# Substitutions at the interface of a nanobody with a cyanobacterial thioesterase

The surface covered by this nanobody combines the N-terminal loop, a helical patch and the C-terminal end of a thioesterase from Cyanobacteriota. It mixes charged and polar side chains with exposed aliphatic ones. All structures and binding effects described here are computational predictions, not measurements.

Target sequence: MNQEKLLPFETSLSLVVRTYDIDFAGIVSNIVFIRWLEDLRCEILVNHLSIADQLQNGIAPLLIQTKIDYKKSITMTDKPMGTMWISKLKAFKWFVNAEIAIDGIVMATAEQTGCFIDLTTRRPVPVPAELQQKYLEYDQI

Starting nanobody sequence: DVQLVESGGGLVQPGGSLRLSCAASESLFRKKHMAWYRQGPGEQRELVAVIKYNGIPFYADSVKGRFTISRDNAKNMVYLLMSNLRPEDTAVYYCNRPGGDPWGQGTQVTVSS

This is the structural model for those sequences.
């Protein structure tokens, strides 16, 4: 683990384990990890590309692929922390990486890929220029 | 209502020092990374330094070794200690979350002989 790296758009959330998140094996269901990843993506967007701006521009992000590695089980009494960052921006695709950890021990890792779509035409559009510009700022650090 | 108030700018000679301050609302500051940006005349705003909520700092190459970013989480304050200032450091300095909106008014730093 490298706690001293600055990751683009790095965002963290304290994740809550609820009773209904527990499967019959007594651990957090793998589906819950997908919801946690969505919470993290929403937090990145709220901080950097508001829903109002997206609607004004007539675009929305679209998730294409999720990959999750489940490394260690999470139980009812655990207090996991989710961290997500934008790992790469291409002309039409965005890439995020995430880690879900307890006290610095990685419990799961994930990669997600998506694009942006025009809400009227339903066709892919380029990643918004303001997001690209903000991403390039990290090249200066 | 989100507020960012930068202060501490001024006119300084080359080689001089200034300490910038940023007061942020709790909602903007709490458990967030914070950053300083600057914008020179006719230039785009550029990222100068970032400080993670745990206090670990990062710097652009142009200011590394001369600037020090710090934070006071109890007071929701971020600081930028600028040393050995050069004319090219002349800019309006802004604080924000990295990649954040909206912006404060900034604080002018002018380095001239």
């Amino acid at each position: 683990m490298n706690q001293e790296k600055l990751l683009p758009f790095e965002t963290s959330l304290s994740l809550v384990v609820r009773t209904y998140d527990i499967d019959f094996a007594g651990i957090v269901s793998n589906i819950v990890f997908i919801r946690w990843l969505e919470d993290l993506r929403c937090e990145i967007l709220v901080n950097h590309l508001s829903i109002a701006d997206q609607l004004q521009n007539g675009i929305a992000p679209l998730l294409i692929q999720t990959k999750i590695d489940y490394k260690k089980s999470i139980t009812m009494t655990d207090k996991p922390m989710g961290t997500m960052w934008i790992s790469k921006l291409k002309a039409f695709k965005w890439f995020v990486n995430a880690e879900i950890a307890i006290d610095g021990i990685v419990m799961a890792t994930a990669e997600q890929t998506g694009c942006f779509i025009d809400l009227t035409t339903r066709r892919p559009v380029p990643v918004p220029a303001e997001l690209q510009q903000k991403y390039l700022e990290y090249d200066q650090i | 209502d989100v507020q960012l108030v930068e202060s501490g700018g001024g006119l300084v000679q080359p080689g001089g020092s200034l300490r910038l301050s940023c007061a942020a609302s709790e909602s903007l500051f709490r458990k967030k990374h914070m950053a300083w940006y600057r914008q020179g005349p006719g230039e785009q705003r550029e990222l100068v330094a970032v400080i993670k909520y745990n206090g670990i700092p990062f710097y652009a190459d142009s200011v590394k070794g001369r600037f020090t970013i710090s934070r006071d989480n109890a007071k929701n304050m971020v600081y930028l200690l600028m040393s050995n200032l050069r004319p090219e450091d002349t800019a309006v300095y802004y604080c924000n979350r990295p990649g954040g909106d909206p912006w404060g008014q900034g604080t002018q730093v002018t380095v001239s002989s």

Residues are numbered sequentially along each chain, not by an antibody scheme. Each step is compared with the parent, the best design up to that point.

## Step 1: K31->S, H33->V and F58->L

With K31->S and H33->V in CDR1 and F58->L in CDR2, the nanobody far outperforms the starting design in silico. K31 has no stable partner, whereas S31 pairs backbone to backbone with target strand residue S12 and hydrogen bonds to target E43. V33 trades the histidine's hydrogen bond to target E10 for packing against L6 and E10. L58 keeps the phenylalanine's contacts with target E4, K5 and L6, but not I141.

The pose shifts, and binder R30 replaces K32 in a salt bridge to target E43. A small residue at 31 may let CDR1 approach the strand, although no substitution can be credited alone. All three are carried forward.

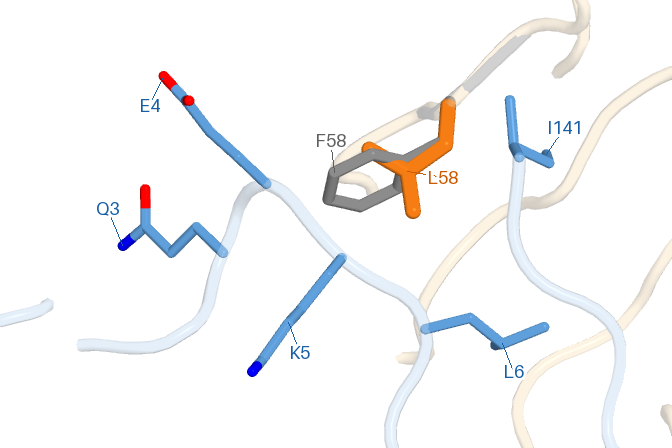
F58->L beside target E4, K5, L6 and I141, with the old binder laid onto the new pose, the old side chain gray, the new one orange and target residues blue. The close-ups each come from a single predicted structure, whose polar contacts are dashed; the discussion ignores those that don't recur across predictions.

## Step 2: S31->L, V33->N and L58->F

The predicted effect of S31->L, V33->N and L58->F is strongly negative, and the parent stays. The variant cannot be placed reliably, so its contacts are unknown. Leucine lacks the hydroxyl that serine offers target E43, and asparagine puts a polar group where valine meets target L6, but the cause is not isolated.

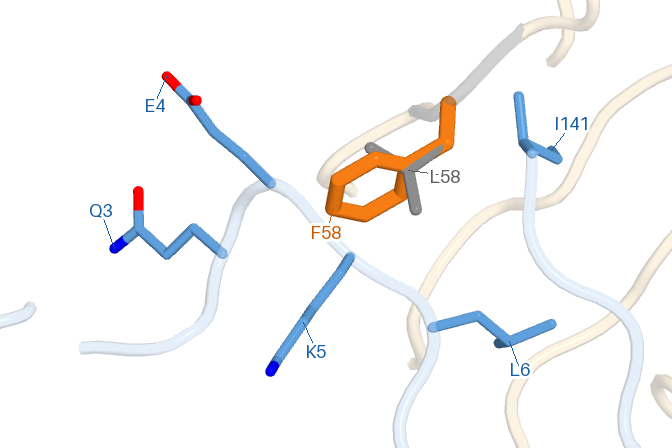
L58->F near target E4, K5 and L6, with the variant laid onto the parent's pose.

## Step 3: R30->T

R30->T in CDR1 underperforms in silico and is dropped. Arginine forms a salt bridge with E43 on the target helix, while threonine makes no lasting contact, presumably lacking both the reach and the charge.

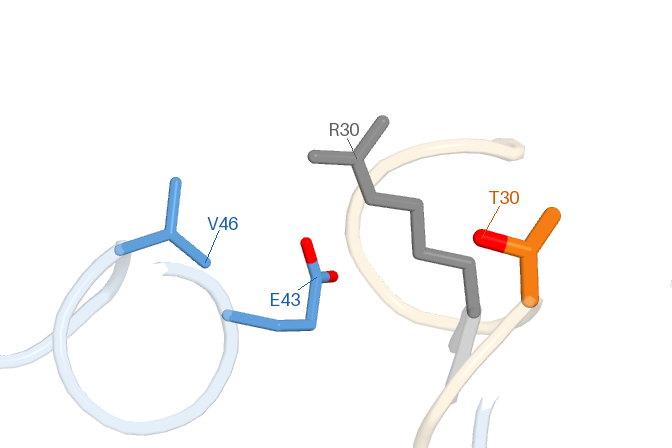
R30->T with target E43 and V46.

## Step 4: V50->Y

V50->Y in CDR2 has a large negative predicted effect, so valine remains. Both side chains rest against target L6, but with tyrosine, binder L47 loses target I141 and binder K52 loses target N2 and Q3. The bulky ring probably pushes these neighbouring contacts apart.

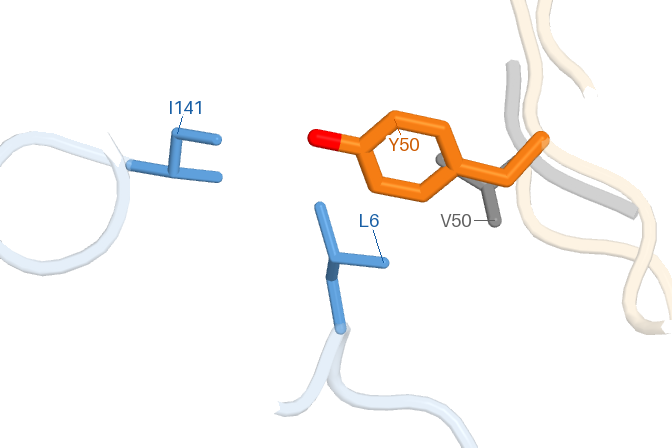
V50->Y with target L6 and I141.

## Step 5: S31->G, V33->L and N54->D

Together, S31->G, V33->L and N54->D underperform by a wide margin in silico, and none is kept. G31 preserves the backbone pairing with target S12 but loses serine's contacts with target E43. L33 still meets target L6 and E10, while D54 gives up a marginal contact with target M81.

The pose moves, and binder K32 exchanges hydrogen bonds to target T11 and the E43 backbone for a salt bridge with E43. The missing hydroxyl, the extra bulk or the added negative charge near an acidic surface could each contribute.

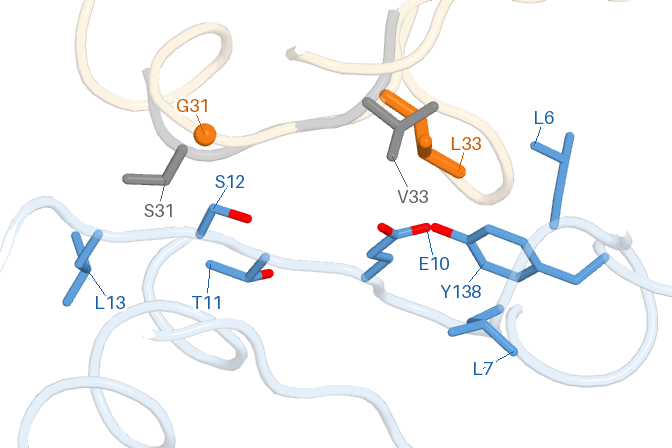
S31->G and V33->L with target L6, E10, T11 and S12.

## Step 6: Y53->N

For Y53->N in CDR2, the predicted effect is negative and the parent is retained. Tyrosine lies against target S12 and M81, whereas asparagine reaches only S12. A small polar amide may cover this patch less well than a ring.

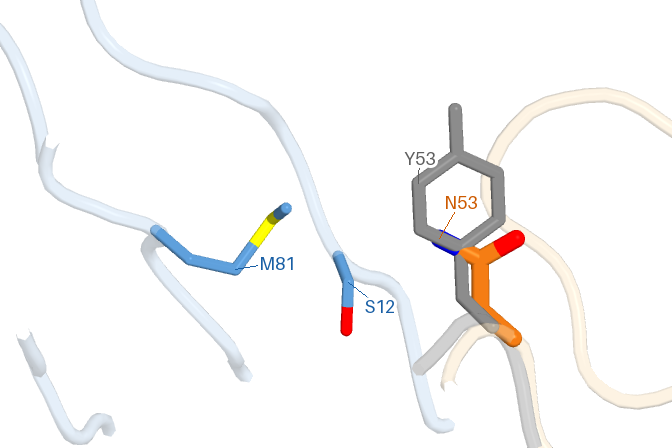
Y53->N with target S12 and M81.

## Step 7: L58->V

L58->V greatly underperforms the parent in silico and is discarded. Leucine lies along target E4, K5 and L6, while the valine variant has no dependable pose. Valine may be too short to reach this loop.

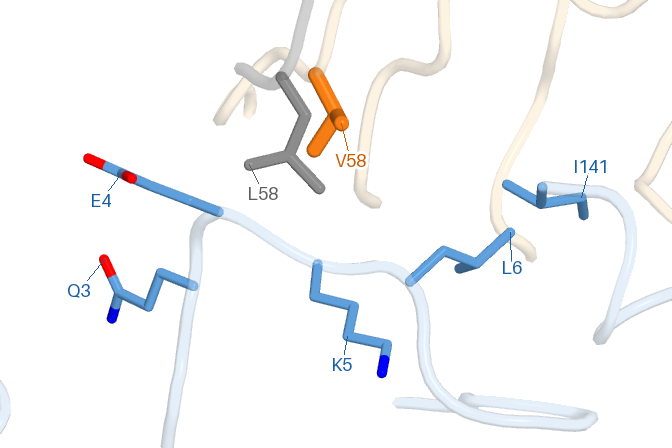
L58->V with target E4, K5, L6 and I141.

## Step 8: L58->Y

The predicted effect of L58->Y is strongly negative, and leucine stays. Again, no trustworthy pose emerges to compare with leucine's packing on the target's N-terminal loop. Taken with valine, the result suggests that this site selects for shape and does not simply reward bulk.

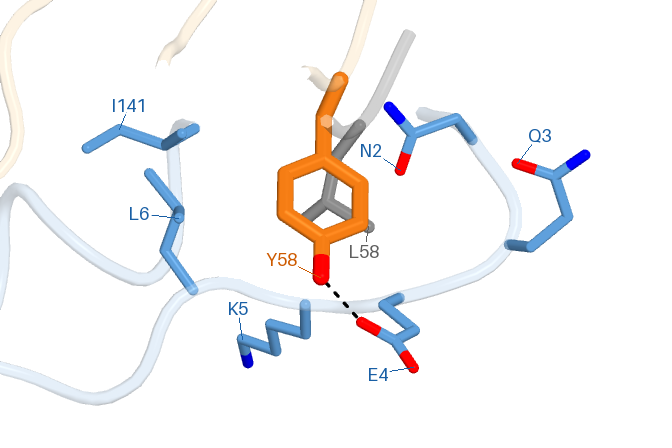
L58->Y with target N2 through L6 and I141.

## Step 9: K32->N

K32->N in CDR1 outperforms in silico, and the variant becomes the parent. Lysine hydrogen bonds to target T11 and the E43 backbone, whereas asparagine bonds to target N47. Binder S31 and R97 gain hydrogen bonds to N47 too, and framework Y37 gains one to target D139. In exchange, binder S27 loses its bond to N47, and S31 loses a bond to target S12 while keeping the backbone pairing. The shorter, neutral amide appears to favor a polar network around N47.

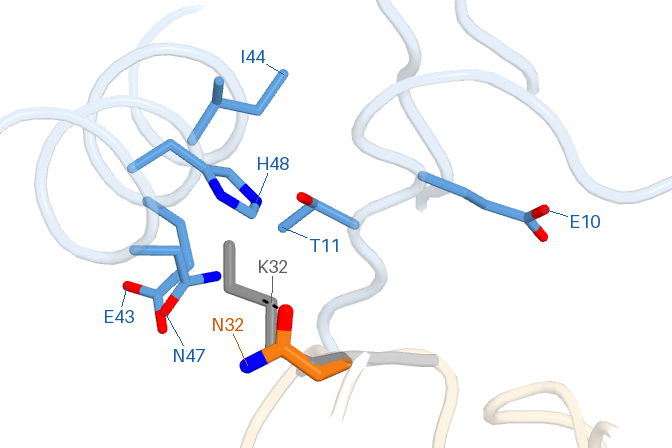
K32->N with target T11, E43 and N47.

## Step 10: I56->L, L58->F and Y59->R

A variant carrying I56->L, L58->F and Y59->R in CDR2 underperforms in silico and is not adopted. L56 touches target Q3 as isoleucine does. L58 now spans target E4, K5, L6 and I141, of which phenylalanine holds only E4 and L6. R59 loses tyrosine's faint contact with I141, and binder Y37 loses its bond to target D139. Poorer packing at 58 would fit the earlier results, but the three effects cannot be separated.

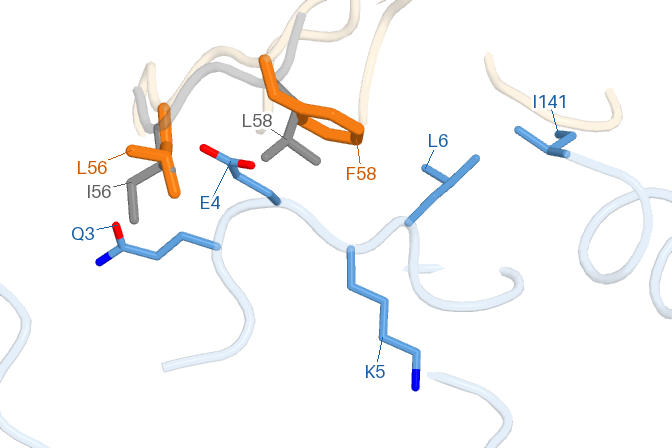
L58->F and I56->L with target Q3 through L6 and I141.

## Step 11: Y53->I

Y53->I has an essentially neutral predicted effect, so the parent keeps tyrosine. Isoleucine retains target S12 and loses M81, just as asparagine does. The contacts therefore do not explain why the two substitutions fare differently; hydrophobic character may matter more than reaching M81.

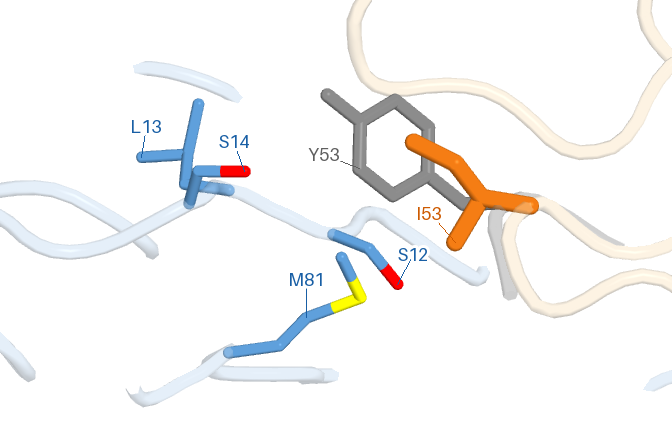
Y53->I with target S12, L13, S14 and M81.

## Step 12: G99->K

The predicted effect of G99->K in CDR3 is positive, and the substitution is carried forward. The parent's glycine has no persistent contact. Lysine lies against target K134, E137 and Y138 and hydrogen bonds to the E137 backbone. The gain plausibly comes from its long side chain covering this C-terminal surface, as no salt bridge is seen.

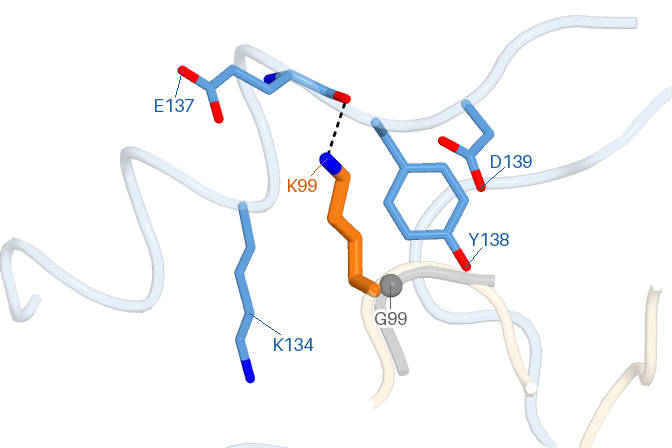
G99->K with target K134, E137 and Y138.

## Step 13: K52->L

In silico, K52->L in CDR2 severely underperforms, and lysine is retained. K52 forms a salt bridge with target E10, hydrogen bonds to the backbone of target N2 and K5, and lies against Q3. The leucine variant's placement is uncertain. Leucine can make none of these polar bonds, which suggests that the lysine amine anchors the target's N-terminal loop.

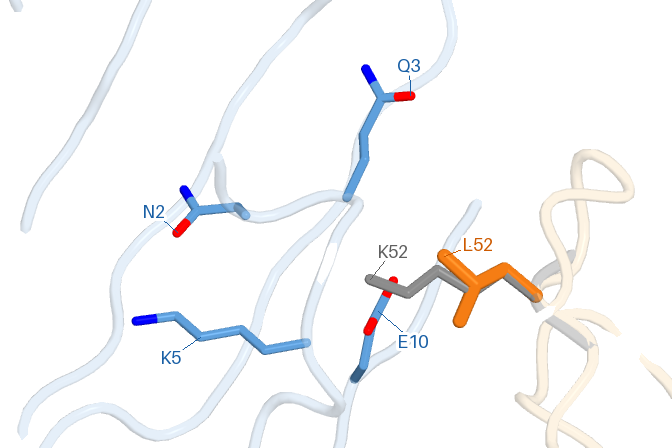
K52->L near target N2, Q3, K5 and E10, with the variant laid onto the parent's pose.

## Step 14: V50->F

V50->F gives a negative predicted effect and is set aside. Phenylalanine adds target K5 to valine's contacts with L6 and I141, but binder L58 loses L6. As with tyrosine, a ring here seems to crowd out neighbouring contacts.

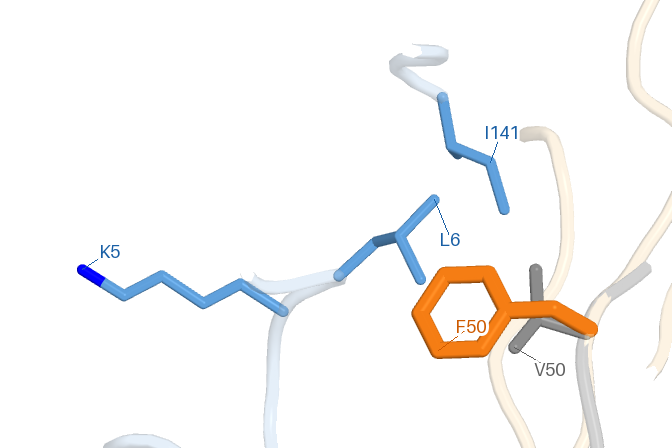
V50->F with target K5, L6 and I141.

## Step 15: P98->F

With P98->F in CDR3, the design underperforms heavily in silico, so proline stays. Phenylalanine keeps proline's contacts with target L6 and Y138 and adds I141. However, binder Y37 loses target D139, and binder K52 loses target Q3. Added bulk or the loss of proline's backbone constraint may be responsible.

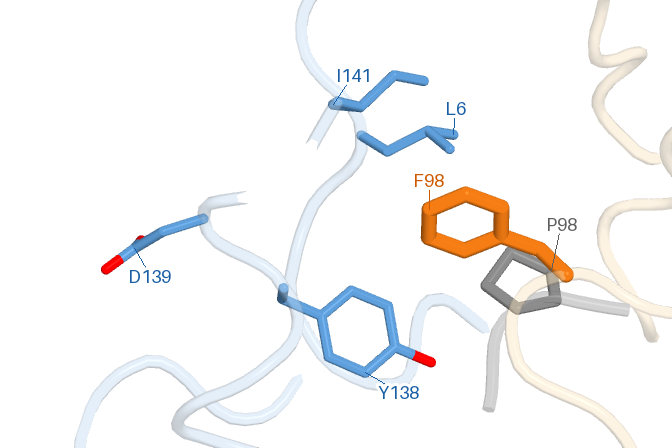
P98->F with target L6, Y138, D139 and I141.

## The resulting design

The best design comes from step 12 and carries K31->S, K32->N, H33->V, F58->L and G99->K. It far outperforms the starting nanobody in silico, and its interface is predicted with confidence.

Final sequence: DVQLVESGGGLVQPGGSLRLSCAASESLFRSNVMAWYRQGPGEQRELVAVIKYNGIPLYADSVKGRFTISRDNAKNMVYLLMSNLRPEDTAVYYCNRPKGDPWGQGTQVTVSS

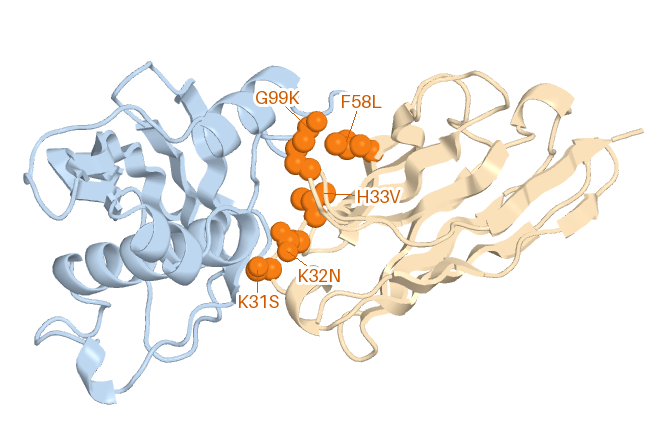
The final complex, with the target pale blue, the binder pale orange and side chains that differ from the start as orange spheres.

## What the target wants from a binder

The predictions favor long, positively charged side chains at binder positions 52 and 30, facing target E10 and E43, and a lysine at 99 to cover the C-terminal helix. In CDR1 they favor short polar residues: N32 toward target N47, and S31 toward target S12, E43 and N47. Support for binder S31 and V33 comes only from combined substitutions.

Around target L6 and I141, the modelled preference is for closely fitting nonpolar residues, namely binder V50, L58 and P98. Binder position 53 accepts tyrosine or isoleucine. The predictions argue against aromatic rings at 50, 58 and 98, valine at 58, asparagine at 53, and removal of the charge at 30 or 52. In this nonpolar cluster, a larger side chain that gains a contact while its neighbours lose theirs is expected to weaken binding.